Tuning a nanobody against a GSKIP domain-containing protein

The target was a GSKIP domain-containing protein from Strongyloidea, possibly a single domain of it: MRSQLEEEAVEAVREFSYAVQSLCISEMLPRTNELLFLNLTTLEGKSYCIELTAKGWRIASNRADCMNGDFRQLHVHTQYFESLNQLLDSISPSYRQRFGEKLNEKLSNLGK

The starting nanobody, numbered sequentially along its chain, was: EVQLLESGGGLVQPGGSLRLSCAASGFNISKHLISWVRQAPGKGPEWVSGISGSSGYAYYADSVKGRFTISRDNSKNTLYLQMNSLRAEDTAVYYCARIDLKYGLSEIKVAYRGQGTLVTVSS

Predicted complex (target, then binder):
């Protein structure tokens, strides 16, 4: 049985795959009931390692399977987002565009 | 308690302008997708515009692009819609709505909306 945290991560992989090049749970980094990591490649081709805990989603580093961020950009690596949508919205212009196109398509059919 | 309160509607001539406001309480608008949705008499709801939480990136329906501008003032927890070059087909009740995006595009859910403000564009 997957933990609540693992269930959240699996759902995020499913739901956001359309708007990223890749998103997967790390097999190399620690995974517990309270901590896991995901490897993200944005549509722009930029890589990130994302920490997920009860505090939310955090950019751990700019490389897959790497927990160690750039110490010169500590403010980036200490910010927590409540959702992956908020995180992607903050770092990926192509995510914003693709999300907006799909949002417009889906919401223009509200009356139907 | 989450509340959204729209204001600024009224009667305006074609080609005129109006600015709608939406005062939010019980949540922080800078953390959510907040949108304007309108409903013309006898028609279903139509999404008009939205502003993303993290980046403040603005989204527009094709029918209003170039004429409407969405904005927000996070210090006042307030969303705005500047409507220019108004047309008769813009006549509707305008609602401010918080859109739940946890599920991305697989399920879009209107979590809350206000009572609306009426905009009438008429000669």
């Amino acid at each position: 049985m997957r933990s609540q945290l693992e269930e959240e991560a699996v759902e995020a992989v499913r739901e956001f795959s359309y708007a990223v090049q890749s998103l997967c749970i790390s097999e190399m980094l620690p995974r517990t009931n309270e901590l896991l990591f995901l490897n993200l490649t944005t549509l722009e081709g930029k890589s990130y390692c994302i920490e997920l805990t009860a505090k939310g989603w955090r950019i751990a580093s700019n490389r897959a399977d790497c927990m160690n961020g750039d110490f010169r950009q500590l403010h980036v690596h200490t910010q927590y987002f409540e959702s992956l949508n908020q995180l992607l919205d903050s770092i990926s212009p192509s995510y914003r565009q693709r999300f907006g196109e799909k949002l417009n398509e889906k919401l223009s059919n509200l009356g139907k | 308690e989450v509340q959204l309160l729209e204001s600024g509607g009224g009667l305006v001539q074609p080609g005129g302008s109006l600015r709608l406001s939406c005062a939010a309480s019980g949540f922080n608008i800078s953390k959510h997708l907040i949108s304007w949705v309108r409903q013309a008499p006898g028609k279903g709801p139509e999404w008009v515009s939205g502003i993303s939480g993290s980046s403040g990136y603005a989204y527009y329906a094709d029918s209003v692009k170039g004429r409407f501008t969405i904005s927000r003032d996070n210090s006042k927890n307030t969303l705005y819609l500047q409507m220019n070059s108004l047309r008769a087909e813009d006549t509707a009740v305008y609602y401010c709505a918080r859109i739940d995006l946890k599920y991305g595009l697989s399920e879009i859910k209107v979590a809350y909306r206000g009572q609306g403000t009426l905009v009438t564009v008429s000669s």

All structures and binding effects here were predicted by computer, and none was measured.

The first candidate was Ser55Leu/Leu101Asn/Tyr103Asn/Leu105Val. In CDR2, Ser55 hydrogen-bonded to target Asp89. In CDR3, both leucines lay against target Phe99, and Tyr103 grazed target Glu15. Given these swaps, the model expected weaker binding. Leu55 lost the Asp89 bonds, and binder Lys31 and Ser54 lost hydrogen bonds too. That probably outweighed new backbone bonds from Asn101 and Val105 to target Asn85 and Glu15.

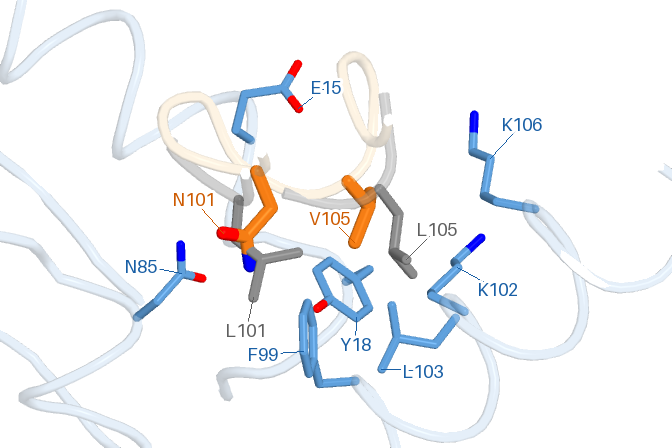
Leu105Val and Leu101Asn near target Glu15, Asn85 and Phe99, with old side chains gray, new ones orange and target residues blue. In every panel, a dashed line is a polar contact in that particular model; the text goes by what most predictions agree on, which may be fewer bonds.

Gly53Arg/Tyr59Asp changed CDR2, where Gly53 brushed target Asp89 and Tyr59 covered target Phe99 and Gly100 while bonding to the Arg96 backbone. Against the parent sequence, it lost heavily on predicted affinity. No reliable bound arrangement emerged, so crowding at 53 and the missing ring at 59 are only possible explanations.

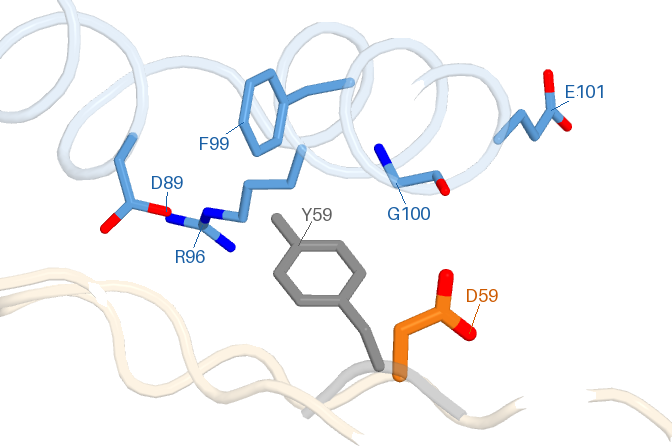
Tyr59Asp laid onto the parent's pose, near target Arg96, Phe99 and Gly100.

Next came Lys31Ser/Ser54Ile/Lys102Arg/Ile108Ala. Lys31 in CDR1 made a backbone bond to target Gln86, and Ser54 bonded to target Gln86 and Asp89. Binder Lys102 had no steady partner, while Ile108 rested on target Lys106 and Leu107. The set appeared favorable to predicted binding and became the parent sequence. Ile54 kept its backbone bond to Asp89 and nestled against target Gln86 and Ser90. Ser31 preserved its bond, while Arg102 and Ala108 made only glancing contact. Better packing at 54 plausibly helped, though no swap was isolated.

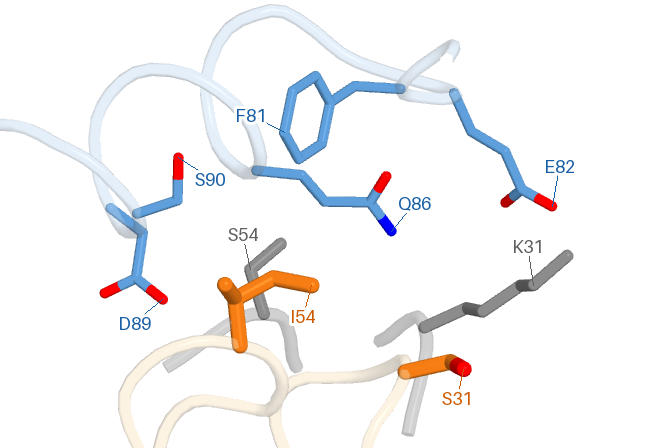
Ser54Ile and Lys31Ser beside target Phe81, Gln86, Asp89 and Ser90.

Ser31His/Ser52Lys/Gly104Tyr/Ala108Gln replaced serines bonded to target Gln86 and Asp89, plus lightly engaged CDR3 residues. The model expected greatly diminished binding. Lys52 formed a salt bridge with Asp89 and Tyr104 reached target Phe99, but His31 disengaged and binder Ser55 lost its backbone bond to Asp89. The larger side chains may have made their contacts at the expense of the existing fit.

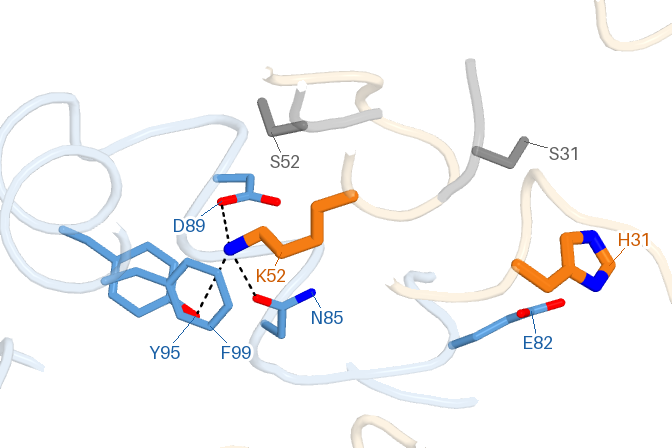
Ser52Lys and Ser31His with target Glu82, Asn85, Asp89 and Tyr95.

Ser55Thr/Gly104Leu altered the serine that held target Asp89 and Arg96, and a glycine skimming target Glu15 and Phe16. It fell far behind the parent sequence on modelled affinity. Thr55 still hydrogen-bonded to Asp89 but lost the backbone bond, Leu104 met target Glu11 and Glu15, and binder Tyr59 lost its Arg96 bond. Extra bulk at either site may have shifted the loops.

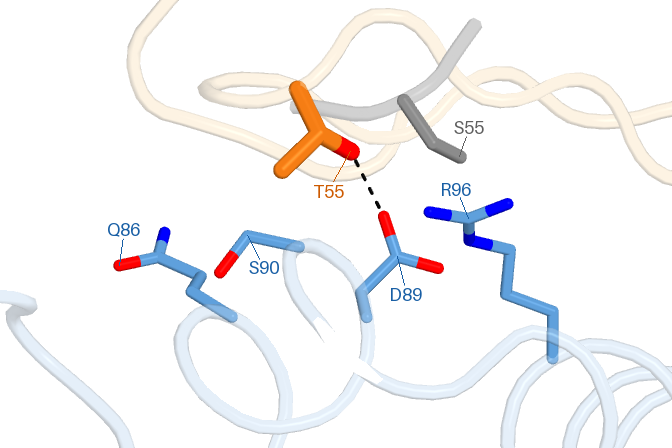
Ser55Thr near target Asp89, Ser90 and Arg96.

In Ile29Phe/Ser52Met, the outgoing isoleucine had no lasting target contact, and the serine hydrogen-bonded to target Asp89. The pair was predicted to favor binding and was carried forward. Met52 lay across target Asp89 and Phe99, suggesting that a flexible, nonpolar chain suited the edge of this aromatic patch. Phe29 stayed off the target but may have helped indirectly, since nearby binder His32 gained a hydrogen bond to target Glu82.

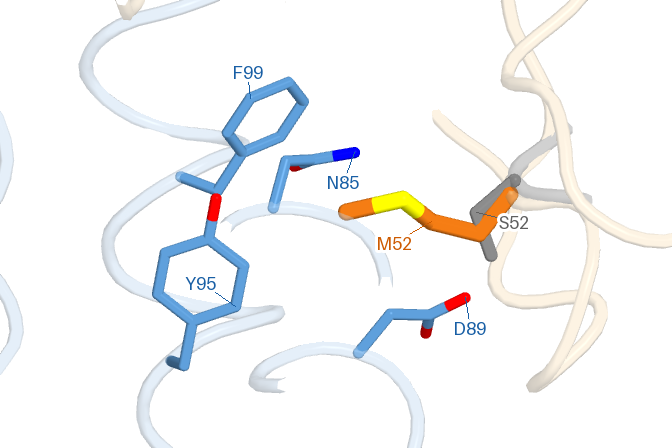
Ser52Met among target Asn85, Asp89, Tyr95 and Phe99.

Met52Leu/Ile54Gly/Ala58Thr/Ala108Leu changed that methionine along with Ile54, which now touched target Phe81, Gln86 and Ser90. Neither alanine made much contact. Given these swaps, much weaker binding was expected. Leu52 no longer reached target Phe99, and Gly54 gave up both the packing and the backbone bond to target Asp89. Leu108's contacts with target Lys106 and Leu107 apparently could not compensate.

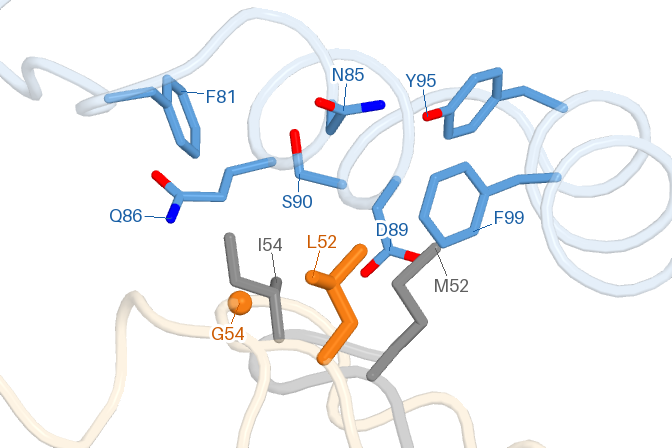
Met52Leu and Ile54Gly with target Phe81, Asp89, Ser90 and Phe99.

Another candidate was His32Lys/Gly53His/Ile54Tyr/Ser106Lys. His32 and Ser106 bonded to target Glu82 and Glu15 respectively, while Gly53 and Ile54 sat by target Asp89. It lost by a wide margin on computed affinity. Lys106 gained a salt bridge to target Glu11, but Lys32 and His53 found no steady partners, and Tyr54 let go of target Gln86 and Asp89. The CDR2 turn may have had too little room for these rings.

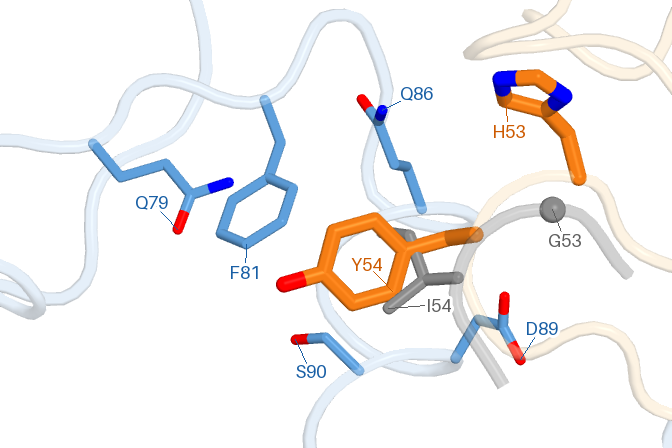
Ile54Tyr and Gly53His beside target Phe81, Gln86, Asp89 and Ser90.

Leu33Tyr/Ser55Asp/Tyr103His/Gly104Ser replaced a CDR1 leucine resting on target Phe99, the serine bonded to target Asp89, and CDR3 residues grazing target Glu15. The combination looked highly unfavorable to predicted binding. The model could not place this binder with confidence, leaving no contacts to interpret, although repulsion between Asp55 and target Asp89 would be chemically reasonable.

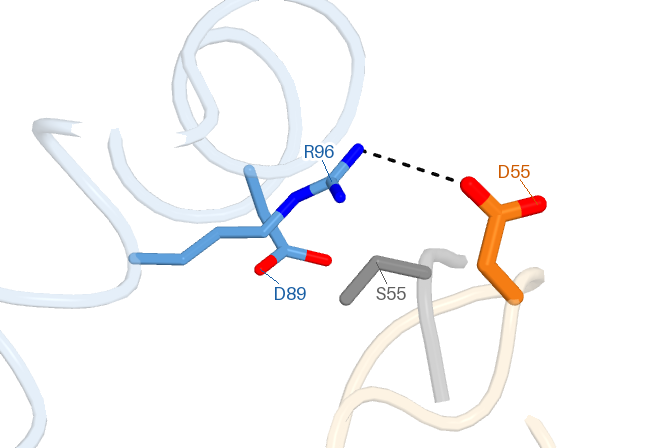
Ser55Asp with target Asp89 and Arg96.

Tyr59Arg/Leu105Ile changed residues that both leaned on target Phe99 and Leu103. The model expected binding to drop sharply. Ile105 kept the leucine's packing partners and added a backbone bond to target Glu15. Arg59, however, touched only target Gly100 and Glu101, abandoning the hydrophobic patch and the Arg96 backbone. Losing the tyrosine was therefore the likelier cause.

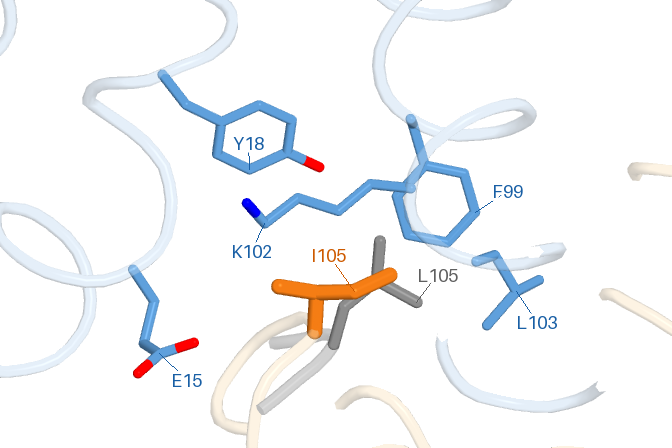
Leu105Ile near target Glu15, Phe99, Lys102 and Leu103.

Ile99Leu/Leu105Val paired another swap of that leucine with one at CDR3's Ile99, which just reached target Leu110. This variant won on predicted affinity and became the parent sequence. Val105 retained target Phe99, Lys102 and Leu103, adding Tyr18 and a backbone bond to Glu15. Leu99 made only light contact, and binder Ser55 gained a bond to target Arg96. The shorter valine may have seated CDR3 better, a benefit perhaps masked by the other swaps in the first candidate, though Leu99 could also have contributed.

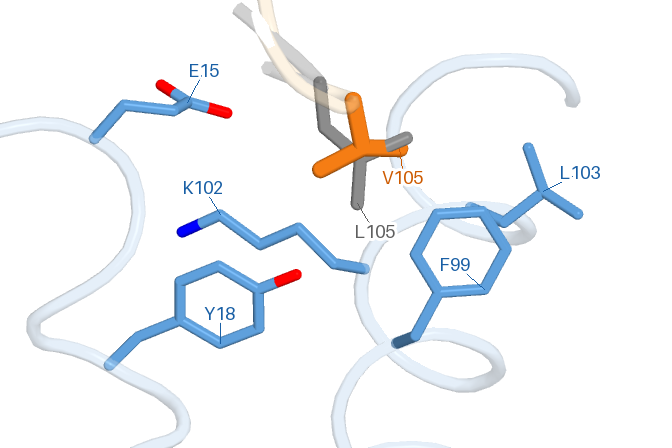
Leu105Val among target Glu15, Tyr18, Phe99 and Leu103.

Ser31Asp/Ile54Leu/Tyr59Leu/Ser106Met involved residues bonded to target Gln86, Asp89, Arg96 and Glu15, respectively. In the parent sequence, these swaps seemed very damaging to modelled binding. Asp31 and Leu54 kept their backbone bonds, but Leu59 lost target Arg96 and Leu103, and Met106 lost Glu15. Nonpolar replacements probably could not do the work of the hydroxyl-bearing tyrosine and serine.

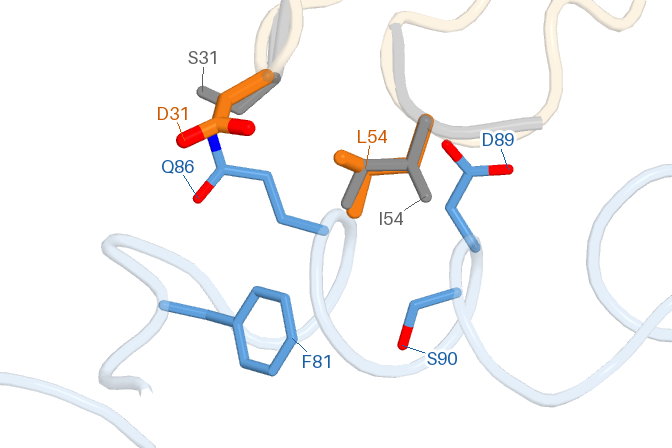
Ile54Leu and Ser31Asp near target Phe81, Gln86 and Asp89.

Tyr57Phe/Tyr59Leu/Arg102Lys/Ser106Arg revisited Tyr59 and Ser106, together with Tyr57, which lay on target Arg96, and Arg102, which skirted target Glu82 and Ser83. The model expected diminished binding. Phe57 held Arg96, binder Lys102 had no steady contact, and Leu59 again touched only target Phe99 and Gly100. Arg106 formed a salt bridge with target Glu15, possibly explaining why the setback was smaller than the previous one.

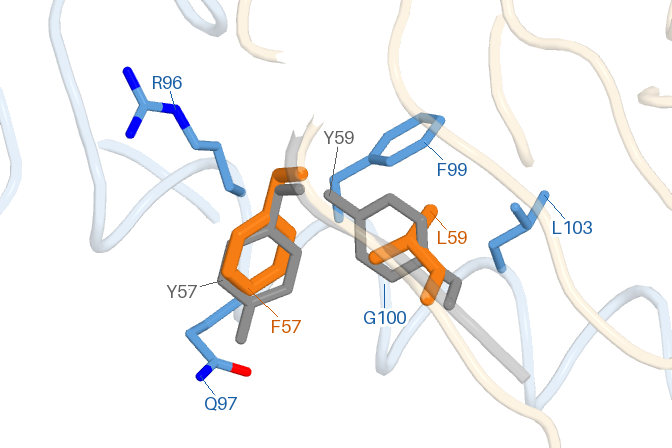
Tyr59Leu and Tyr57Phe with target Arg96, Gln97, Phe99 and Gly100.

In His32Asp/Ser55Lys/Tyr103Gln/Ser106Lys, the old histidine bonded to target Glu82, Ser55 to target Asp89 and Arg96, and Ser106 to target Glu15 and Lys106, while Tyr103 was peripheral. The candidate trailed far behind on predicted affinity. Asp32 found target Ser83, but neither new lysine kept the serine's bonds or formed a salt bridge. Opposite charge alone seemed insufficient where a short side chain had fitted.

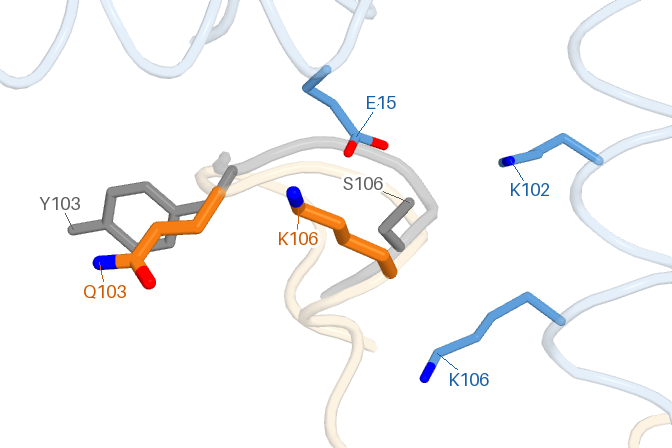
Ser106Lys and Tyr103Gln beside target Glu15, Lys102 and Lys106.

Ser55Trp/Tyr59Glu replaced CDR2 residues that both hydrogen-bonded to target Arg96. It appeared strongly unfavorable to computed binding. No trustworthy complex emerged to explain why, but a bulky ring near target Asp89 and a charge near target Phe99 could each have been disruptive.

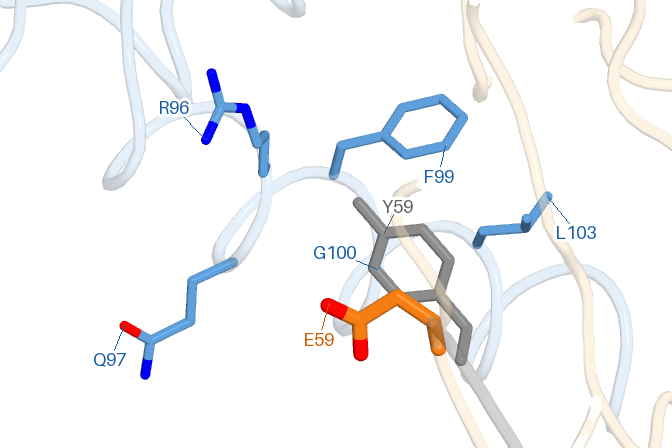
Tyr59Glu with target Arg96, Phe99 and Leu103.

Ser31Asn/Val105Ile changed the serine bonded to target Gln86 and the valine touching target Tyr18 and Phe99. The model expected essentially unaltered binding, and the parent sequence stayed. Asn31 traded its backbone bond for packing against Gln86, while Ile105 lost Tyr18 but kept its other partners. Both sites seemed to tolerate modest changes.

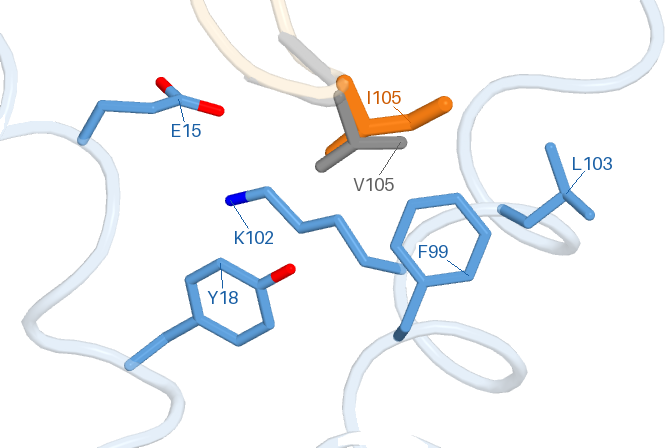
Val105Ile near target Glu15, Tyr18, Phe99 and Leu103.

The best design, predicted to bind far better than the start, carried Ile29Phe/Lys31Ser/Ser52Met/Ser54Ile/Ile99Leu/Lys102Arg/Leu105Val/Ile108Ala: EVQLLESGGGLVQPGGSLRLSCAASGFNFSSHLISWVRQAPGKGPEWVSGIMGISGYAYYADSVKGRFTISRDNSKNTLYLQMNSLRAEDTAVYYCARLDLRYGVSEAKVAYRGQGTLVTVSS

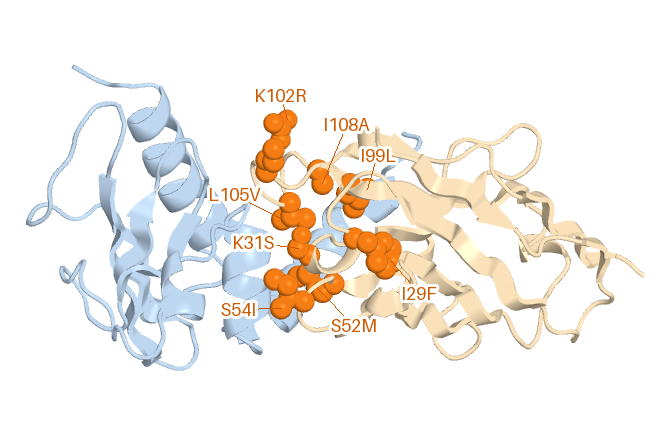
The final complex, with the target pale blue, the binder pale orange and the changed side chains as orange spheres.

The predictions favor a binder that covers the target's hydrophobic helical face from Phe99 through Leu103 to Leu107. Binder Leu33, Met52, Tyr59, Leu101 and Val105 gathered around Phe99, while framework Trp47, Val37 and Pro45 extended the cover toward target Leu110. The preferred choices were flexible methionine at 52, isoleucine at 54 against target Phe81, and valine or isoleucine at 105. At 59, tyrosine offered both a broad ring and a hydrogen bond, and every candidate that replaced it fared worse.

Around that patch, the predictions favor small hydrogen-bonding residues, with Ser55 facing target Asp89 and Arg96, and Ser106 facing target Glu15. They argue against adding bulk or charge at those serines, or replacing binder Gly53 and Gly104. Because the swaps always came in groups, these preferences remain inferences, but no candidate that gained a salt bridge while giving up existing hydrogen bonds improved predicted binding.